The target is a bacterial thymidine kinase, the enzyme that phosphorylates thymidine. The binder, a nanobody, is modelled on a site made of several strands and their neighbouring helices and loops, where hydrophobic patches lie among charged side chains. All structures and binding effects described here are computed, and none is measured.

Target sequence: MKKGRLDVISGPMFSGKSAELIRRLTIQNIAQKKIVVFKHGIDTRFGRPEDISSRNGHYLSAIPVKQVSDIYEHLDSSQGGPGFENLDLVGIDEIQFFDKDELIELCKKLVDEKGISVIACGLDSDYLRVPFETTAHLMALADSVYKSNAVCMKCRDTDAVYTHRLSGGDDRFEVGSDNYEPRCRKCRVSGE

Starting nanobody sequence: EVQLLESGGGLVQPGGSLRLSCAASGFINLSFLMSWVRQAPGKGPEWVSGIWAFNAKAYYADSVQGRFTISRDNSKNTLYLQMNSLRAEDTAVYYCARFGYVIYNDPSVIWTLLSRGQGTLVTVSS

Co-folded model of the target and the binder:
């Protein structure tokens, strides 16, 4: 009887997507909803135990996964997990890195079959402004979409929609945020 | 407010067993790894074992694999560490800890210590 929702948060790097995800999940946590959060984690670098509290004001923990099947494993009740019946909300970050068809199928199962809400968060497009297929398809299926903008690092307007690459090769996305800055349409096409 | 309270430490002979407990209270978000970390005299901290609060999937350091078993009781929000076949090198203060893999952060920080208890001393000696 309970109906789930699919909500998508998207935008360029540095657009406050994570802050919005944290804000929404914190409200649900205060409402005492049962929440689990997954994040694509292809980066194996680990922080030291004491570091995070000294460097940020707001964060939310997540379960790192490499692929959608890992999410199913974590939800599997035969391994002591809550199963689908005791879960109100699933957060999924870095959605652009998951297989499109598999993630869509998971989201449909959670929302439509199990009545579990999903908040999906990720990049909308690569540095060439080509949409990430997974994000684009989830946005089309969502009950609501929040598109964040960033501050353009060249002109300081608040309408940056590009994840601009400062240097380097032809890979669609390079690990690390130092090689990118947000740019608006005007400053992206200027090439400076 | 999350609090972690360890108990069950003590003196035990080599080859013996102990069961540590960690009472946890507070949060509904289950996206963290409950862990045991130990610190022997004069040494740095060593991660011993972890189990996801969300499910029962468990992990062990090589030094304890096959001898220690981590578990939890969902109804009591209690984490356990069953330590069998204890050796002198297992002597340490054992801490119950929560680790999270954060959604956003400084690019240099991925795993984060969310909270830690005060510790319980385990001494393995004749």
């Amino acid at each position: 009887m309970k109906k789930g929702r699919l909500d998508v948060i998207s935008g360029p790097m540095f657009s406050g997507k994570s802050a919005e995800l944290i804000r929404r999940l914190t409200i649900q946590n205060i409402a005492q909803k049962k929440i689990v959060v997954f994040k694509h984690g292809i980066d194996t670098r680990f922080g030291r135990p004491e570091d995070i509290s000294s460097r940020n004001g707001h964060y939310l923990s997540a379960i790192p996964v490499k692929q959608v099947s890992d999410i199913y494993e974590h939800l599997d009740s035969s391994q002591g997990g809550p199963g689908f019946e005791n879960l109100d909300l699933v957060g999924i970050d870095e959605i652009q890195f998951f297989d499109k068809d598999e993630l869509i199928e998971l989201c449909k199962k959670l929302v439509d079959e199990k009545g579990i809400s999903v908040i999906a968060c990720g990049l909308d497009s690569d540095y060439l402004r080509v949409p990430f297929e997974t994000t684009a398809h989830l946005m089309a299926l969502a009950d609501s979409v929040y598109k964040s903008n960033a501050v353009c690092m060249k002109c300081r307007d608040t309408d940056a929609v590009y994840t601009h690459r400062l240097s380097g090769g032809d890979d669609r996305f390079e690990v690390g945020s130092d090689n990118y800055e947000p740019r608006c349409r005007k400053c992206r096409v200027s090439g400076e | 407010e999350v609090q972690l309270l360890e108990s069950g430490g003590g003196l035990v002979q080599p080859g013996g067993s102990l069961r540590l407990s960690c009472a946890a209270s507070g949060f509904i978000n289950l996206s963290f790894l409950m862990s045991w970390v130990r610190q022997a005299p004069g040494k740095g901290p060593e991660w011993v074992s972890g189990i996801w609060a969300f499910n029962a999937k468990a992990y062990y350091a090589d030094s304890v694999q096959g001898r220690f078993t981590i578990s939890r009781d969902n109804s009591k929000n209690t984490l356990y560490l069953q330590m069998n076949s204890l050796r002198a090198e297992d002597t340490a203060v054992y801490y119950c800890a929560r680790f999270g893999y954060v959604i956003y952060n400084d690019p240099s920080v991925i795993w984060t210590l969310l909270s830690r208890g005060q510790g319980t001393l385990v001494t393995v000696s004749s």

Residues are numbered sequentially along each chain, not by an antibody scheme. At the start, the binder's CDR1 meets target Val37 and Ser61, and CDR2 surrounds target His74. CDR3 pairs its backbone with target Leu60 and Ala62 and forms a salt bridge with target Arg55.

The first trial, I28D, changes a CDR1 isoleucine that grazes target Asn29. With I28D applied, predicted binding is reduced, and the starting design stays. The variant cannot be placed with confidence, so no contacts explain the loss.

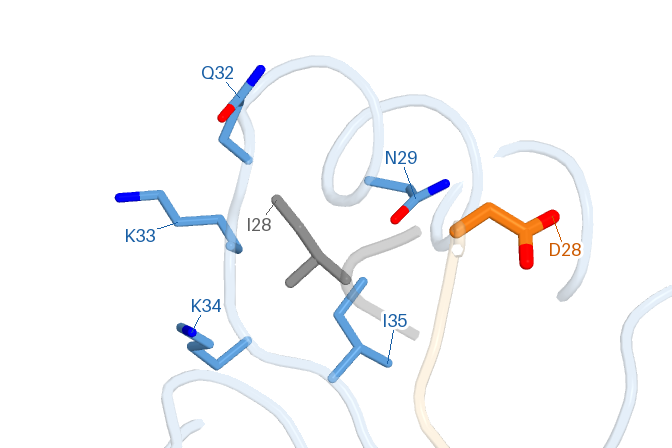
I28D is laid onto the earlier pose near target Asn29, Gln32 and Ile35, with the old side chain gray, the new one orange and target residues blue. Each close-up shows one of several predicted models, with close polar atoms joined by dashes; the description keeps to bonds found in a majority of the models.

N55S shortens a CDR2 asparagine that hydrogen-bonds to the backbone and side chain of target His74. The change is a predicted gain for binding and is carried forward. Ser55 keeps a hydrogen bond to the histidine and also packs against it, suggesting that a smaller polar group fits more closely.

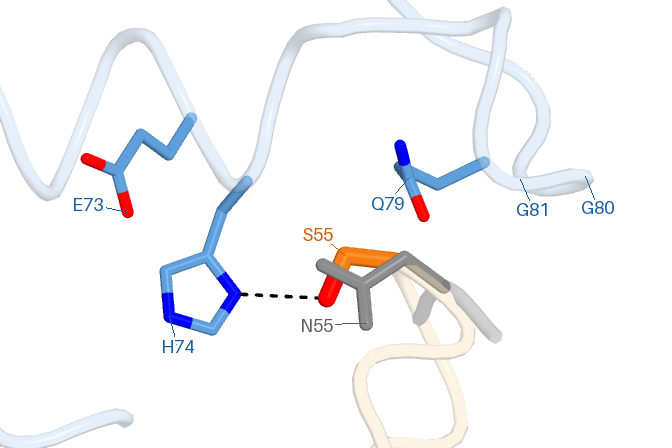
N55S is shown beside target Glu73, His74 and Gln79.

L30Y+F54G changes a CDR1 leucine that brushes target Ile35 and a CDR2 phenylalanine lodged against target Val36, His74, Leu75, Pro82 and Leu87. Binding is computed to weaken relative to the best design so far, and the pair is dropped. Tyr30 reaches target Pro82, but Gly54 only skims the surface, the pose shifts, and binder Ser55 loses its hydrogen bond. Removing the ring from its hydrophobic patch is a plausible cause, although this trial cannot separate the changes.

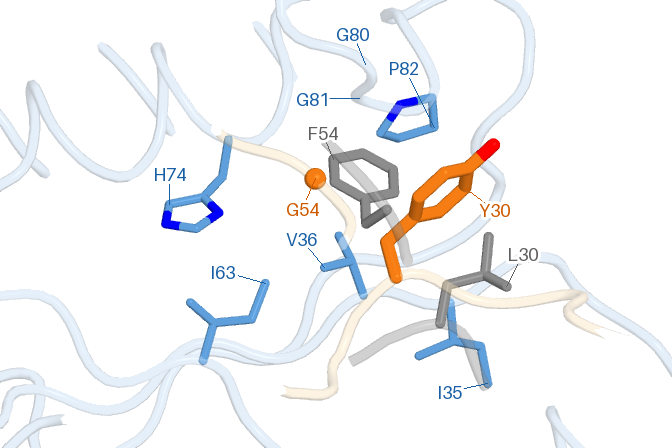
L30Y+F54G is shown with target Ile35, Val36, His74 and Pro82.

V102S+L113F alters CDR3, where Val102 rests on target Tyr59 and Leu113 shares a backbone hydrogen bond with target Glu50. The pair is expected to leave the binder about equally potent and is not kept. In a shifted pose, the Ser102 backbone bonds to target Lys39, Phe113 lies loosely near target Ile52 and Arg55, and binder Ile103 loses its backbone bond to target Leu60. Gains and losses may cancel.

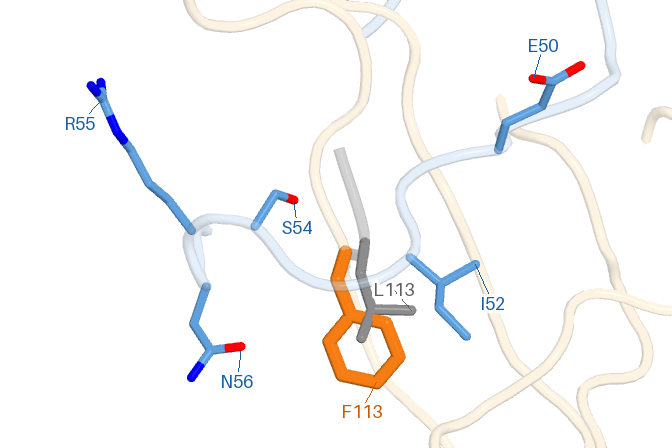
L113F is shown near target Glu50, Ile52 and Arg55.

I28L+W111V changes Ile28, which now lies against target Gln32, and a CDR3 tryptophan touching target Phe46 and Pro64. With both applied, modelled binding is roughly maintained, and neither is adopted. Leu28 keeps its contact and adds a backbone bond to target Ile35, while Val111 settles on target Pro49. These contacts may offset the loss of the large ring.

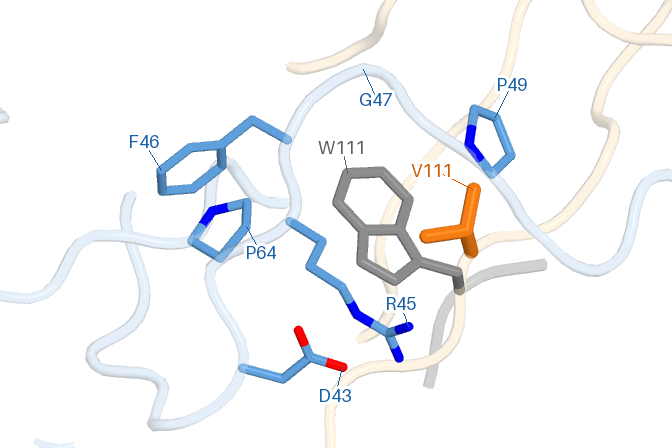
W111V is shown with target Phe46, Pro49 and Pro64.

N105E+V109S replaces a CDR3 asparagine with no stable partner and a valine that leans on target Lys39. The pair is a predicted gain for binding and joins N55S. Glu105 packs against target Ala19, and Ser109 adds a hydrogen bond to the lysine while still packing against it. A hydroxyl plausibly suits this charged neighbour, but either change could account for the gain.

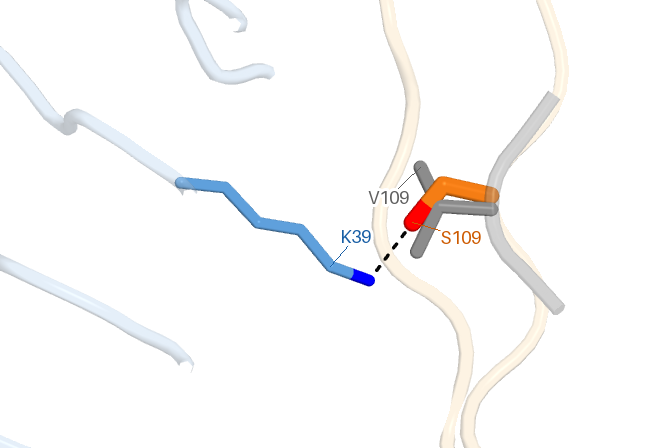
V109S is shown beside target Lys39.

L114Y enlarges a CDR3 leucine that contacts target Ile52. The prediction is weaker binding than the best design so far, so leucine stays. Tyr114 makes only glancing contact with target Tyr59, Leu60 and Ser61, and binder Trp47 and Phe99 leave target Phe46. The larger ring probably fits poorly and disturbs packing elsewhere.

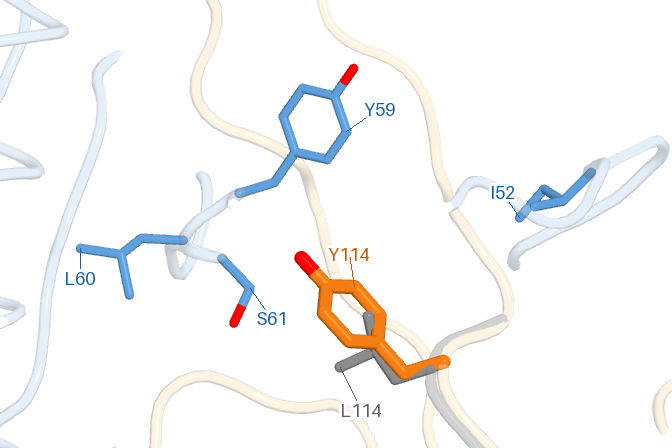
L114Y is shown with target Ile52, Tyr59, Leu60 and Ser61.

F54G, now alone, removes the ring that meets target Val36, Ile63, His74, Leu75 and Leu87. It is expected to make the binder less potent and is discarded. Gly54 gains a backbone hydrogen bond to target Gly81, which apparently cannot replace the burial of so much nonpolar surface.

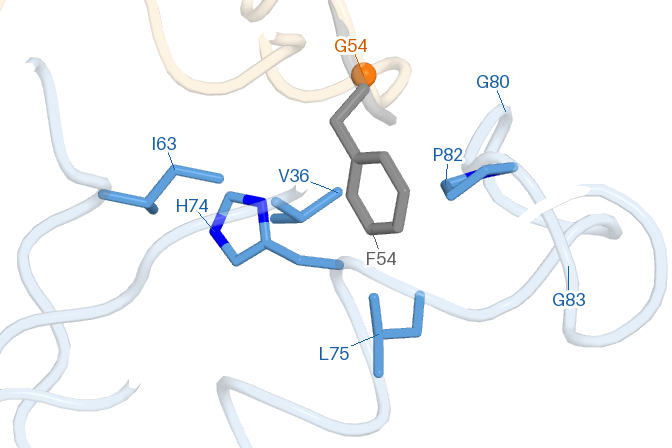
F54G is shown with target Val36, Ile63, His74 and Leu75.

L30Y+S108F changes Leu30, whose backbone now bonds to target Ile35, and a CDR3 serine lightly touching target Lys39 and Arg55. With the pair applied, predicted binding is reduced, and it is set aside. Tyr30 keeps the backbone bond and Phe108 reaches target Ser177, but binder Glu105 and Trp111 lose target Ala19 and Pro49, respectively. Added bulk may displace CDR3, though neither change is tested alone.

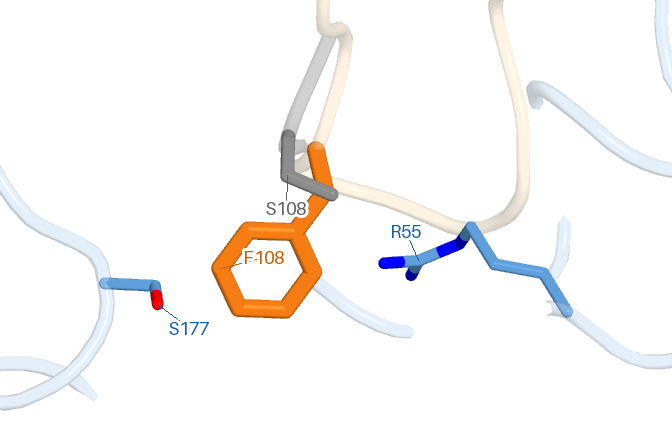
S108F is shown near target Arg55 and Ser177.

S35G removes a CDR1 side chain that just reaches target Phe46. It is a computed loss for binding, and serine is retained. Gly35 has no lasting target contact, and binder Phe99 also parts from target Phe46, so the serine may help position its neighbours.

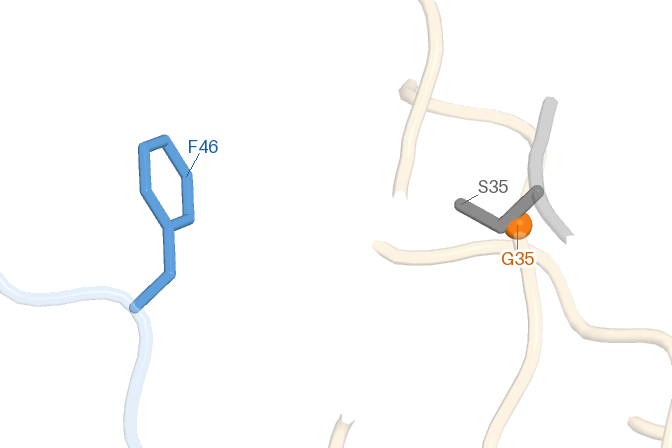
S35G is shown beside target Phe46.

F54Y+K57T adds a hydroxyl to the ring on the hydrophobic patch and replaces a CDR2 lysine that forms a salt bridge with target Glu73. Predicted binding is far weaker than that of the best design so far, and both changes are dropped. Tyr54 keeps most of the packing and bonds to the backbone of target Gly83, while Thr57 finds no steady partner. The cost may come from burying a polar group, leaving position 57 without a contact, or both.

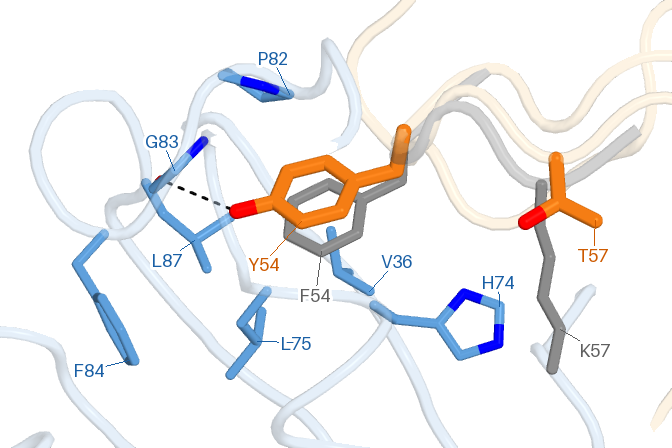
F54Y+K57T is shown with target Val36, His74, Gly83 and Leu87.

I103K puts a charge on a CDR3 residue that packs against target Lys39, Leu60, Ala62 and Asp93. The binder is expected to be less potent, so isoleucine stays. Lys103 keeps the backbone bond to target Leu60, hydrogen-bonds to target Ser18 and forms salt bridges with target Asp93 and Glu94. These pairings probably fail to repay the cost of stripping water from the charges.

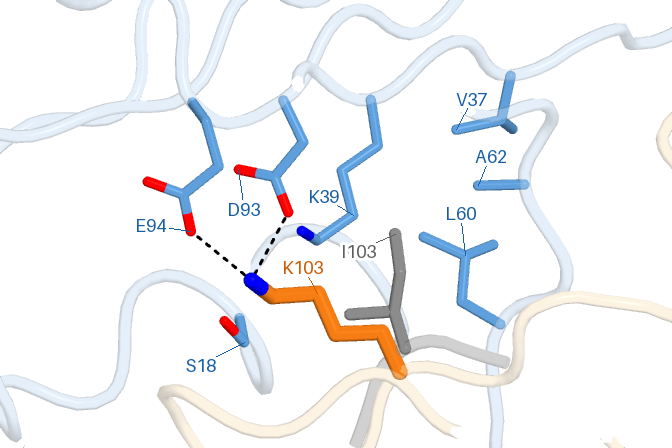
I103K is shown with target Ser18, Leu60, Asp93 and Glu94.

F32Y adds a hydroxyl to a CDR1 ring with no consistent target contact. With F32Y applied, computed binding is about the same, and the change is not kept. Tyr32 also finds no partner, which likely explains the indifference.

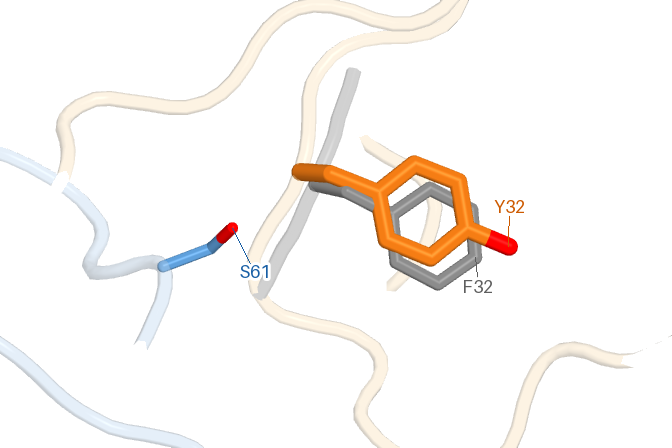
F32Y is shown near target Ser61.

S35W places a large ring where the binder's serine grazes target Phe46. It is a predicted loss for binding and is rejected. Trp35 packs against that phenylalanine, but binder Trp111 loses target Pro49. Since glycine also fares worse, this position seems to need a small side chain.

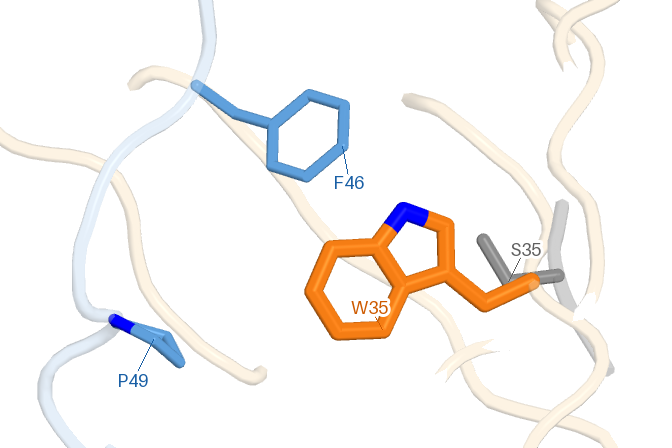
S35W is shown with target Phe46 and Pro49.

F32D+K57I changes the unengaged Phe32 and the lysine that pairs with target Glu73. Binding is computed to improve on the best design so far, and both changes are kept. Asp32 hydrogen-bonds to target Ser61, Ile57 lies against target Glu73 and His74, and binder Leu30 gains packing on target Lys34 and Ile35. Both new side chains engage the target, which may explain the gain, though their shares are unknown. The salt bridge appears dispensable in this combination.

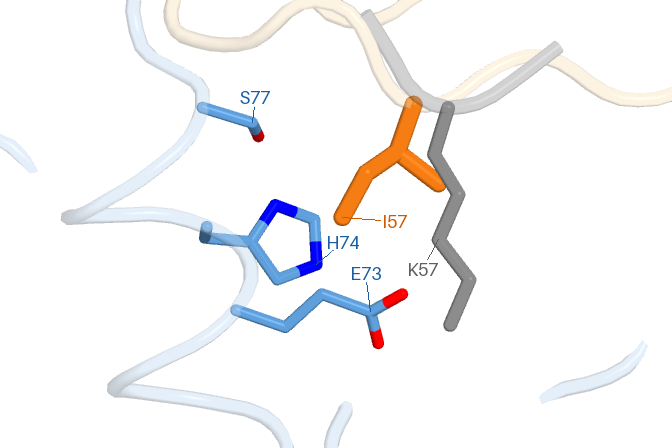
K57I is shown beside target Glu73, His74 and Ser77.

The best design overall carries F32D+N55S+K57I+N105E+V109S. It is predicted to bind far better than the start, and its interface is modelled with confidence.

Final nanobody sequence: EVQLLESGGGLVQPGGSLRLSCAASGFINLSDLMSWVRQAPGKGPEWVSGIWAFSAIAYYADSVQGRFTISRDNSKNTLYLQMNSLRAEDTAVYYCARFGYVIYEDPSSIWTLLSRGQGTLVTVSS

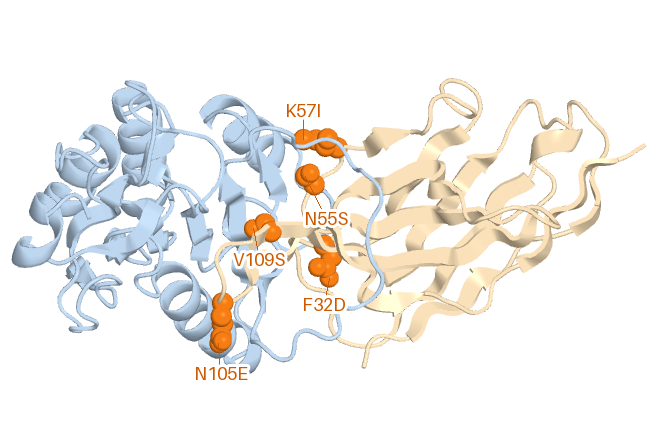
The final complex is shown with the target pale blue, the binder pale orange and the side chains that differ from the start as orange spheres.

Against this target, the predictions favor hydrophobic anchors supported by backbone pairing and short polar side chains. Binder Phe54 covers target Val36, Leu75 and Leu87, while Ile103 and Leu114 supply aliphatic packing in CDR3. Binder Trp47, Phe99 and Trp111 gather around target Phe46, although valine at 111 is tolerated alongside I28L. The CDR3 backbone pairs with target Glu50, Ile52, Leu60 and Ala62, and binder Asp106 meets the charge of target Arg55.

Around this core, the predictions favor binder Ser55 against target His74. They also favor two pairs: Glu105 with Ser109, facing target Ala19 and Lys39, and Asp32 with Ile57, facing target Ser61 and Glu73. In the binder, they disfavor glycine at 54, aspartate at 28, tyrosine at 114, and either glycine or tryptophan at 35, along with L30Y+S108F and especially F54Y+K57T. They also disfavor lysine at 103, even though it finds acidic partners on the target.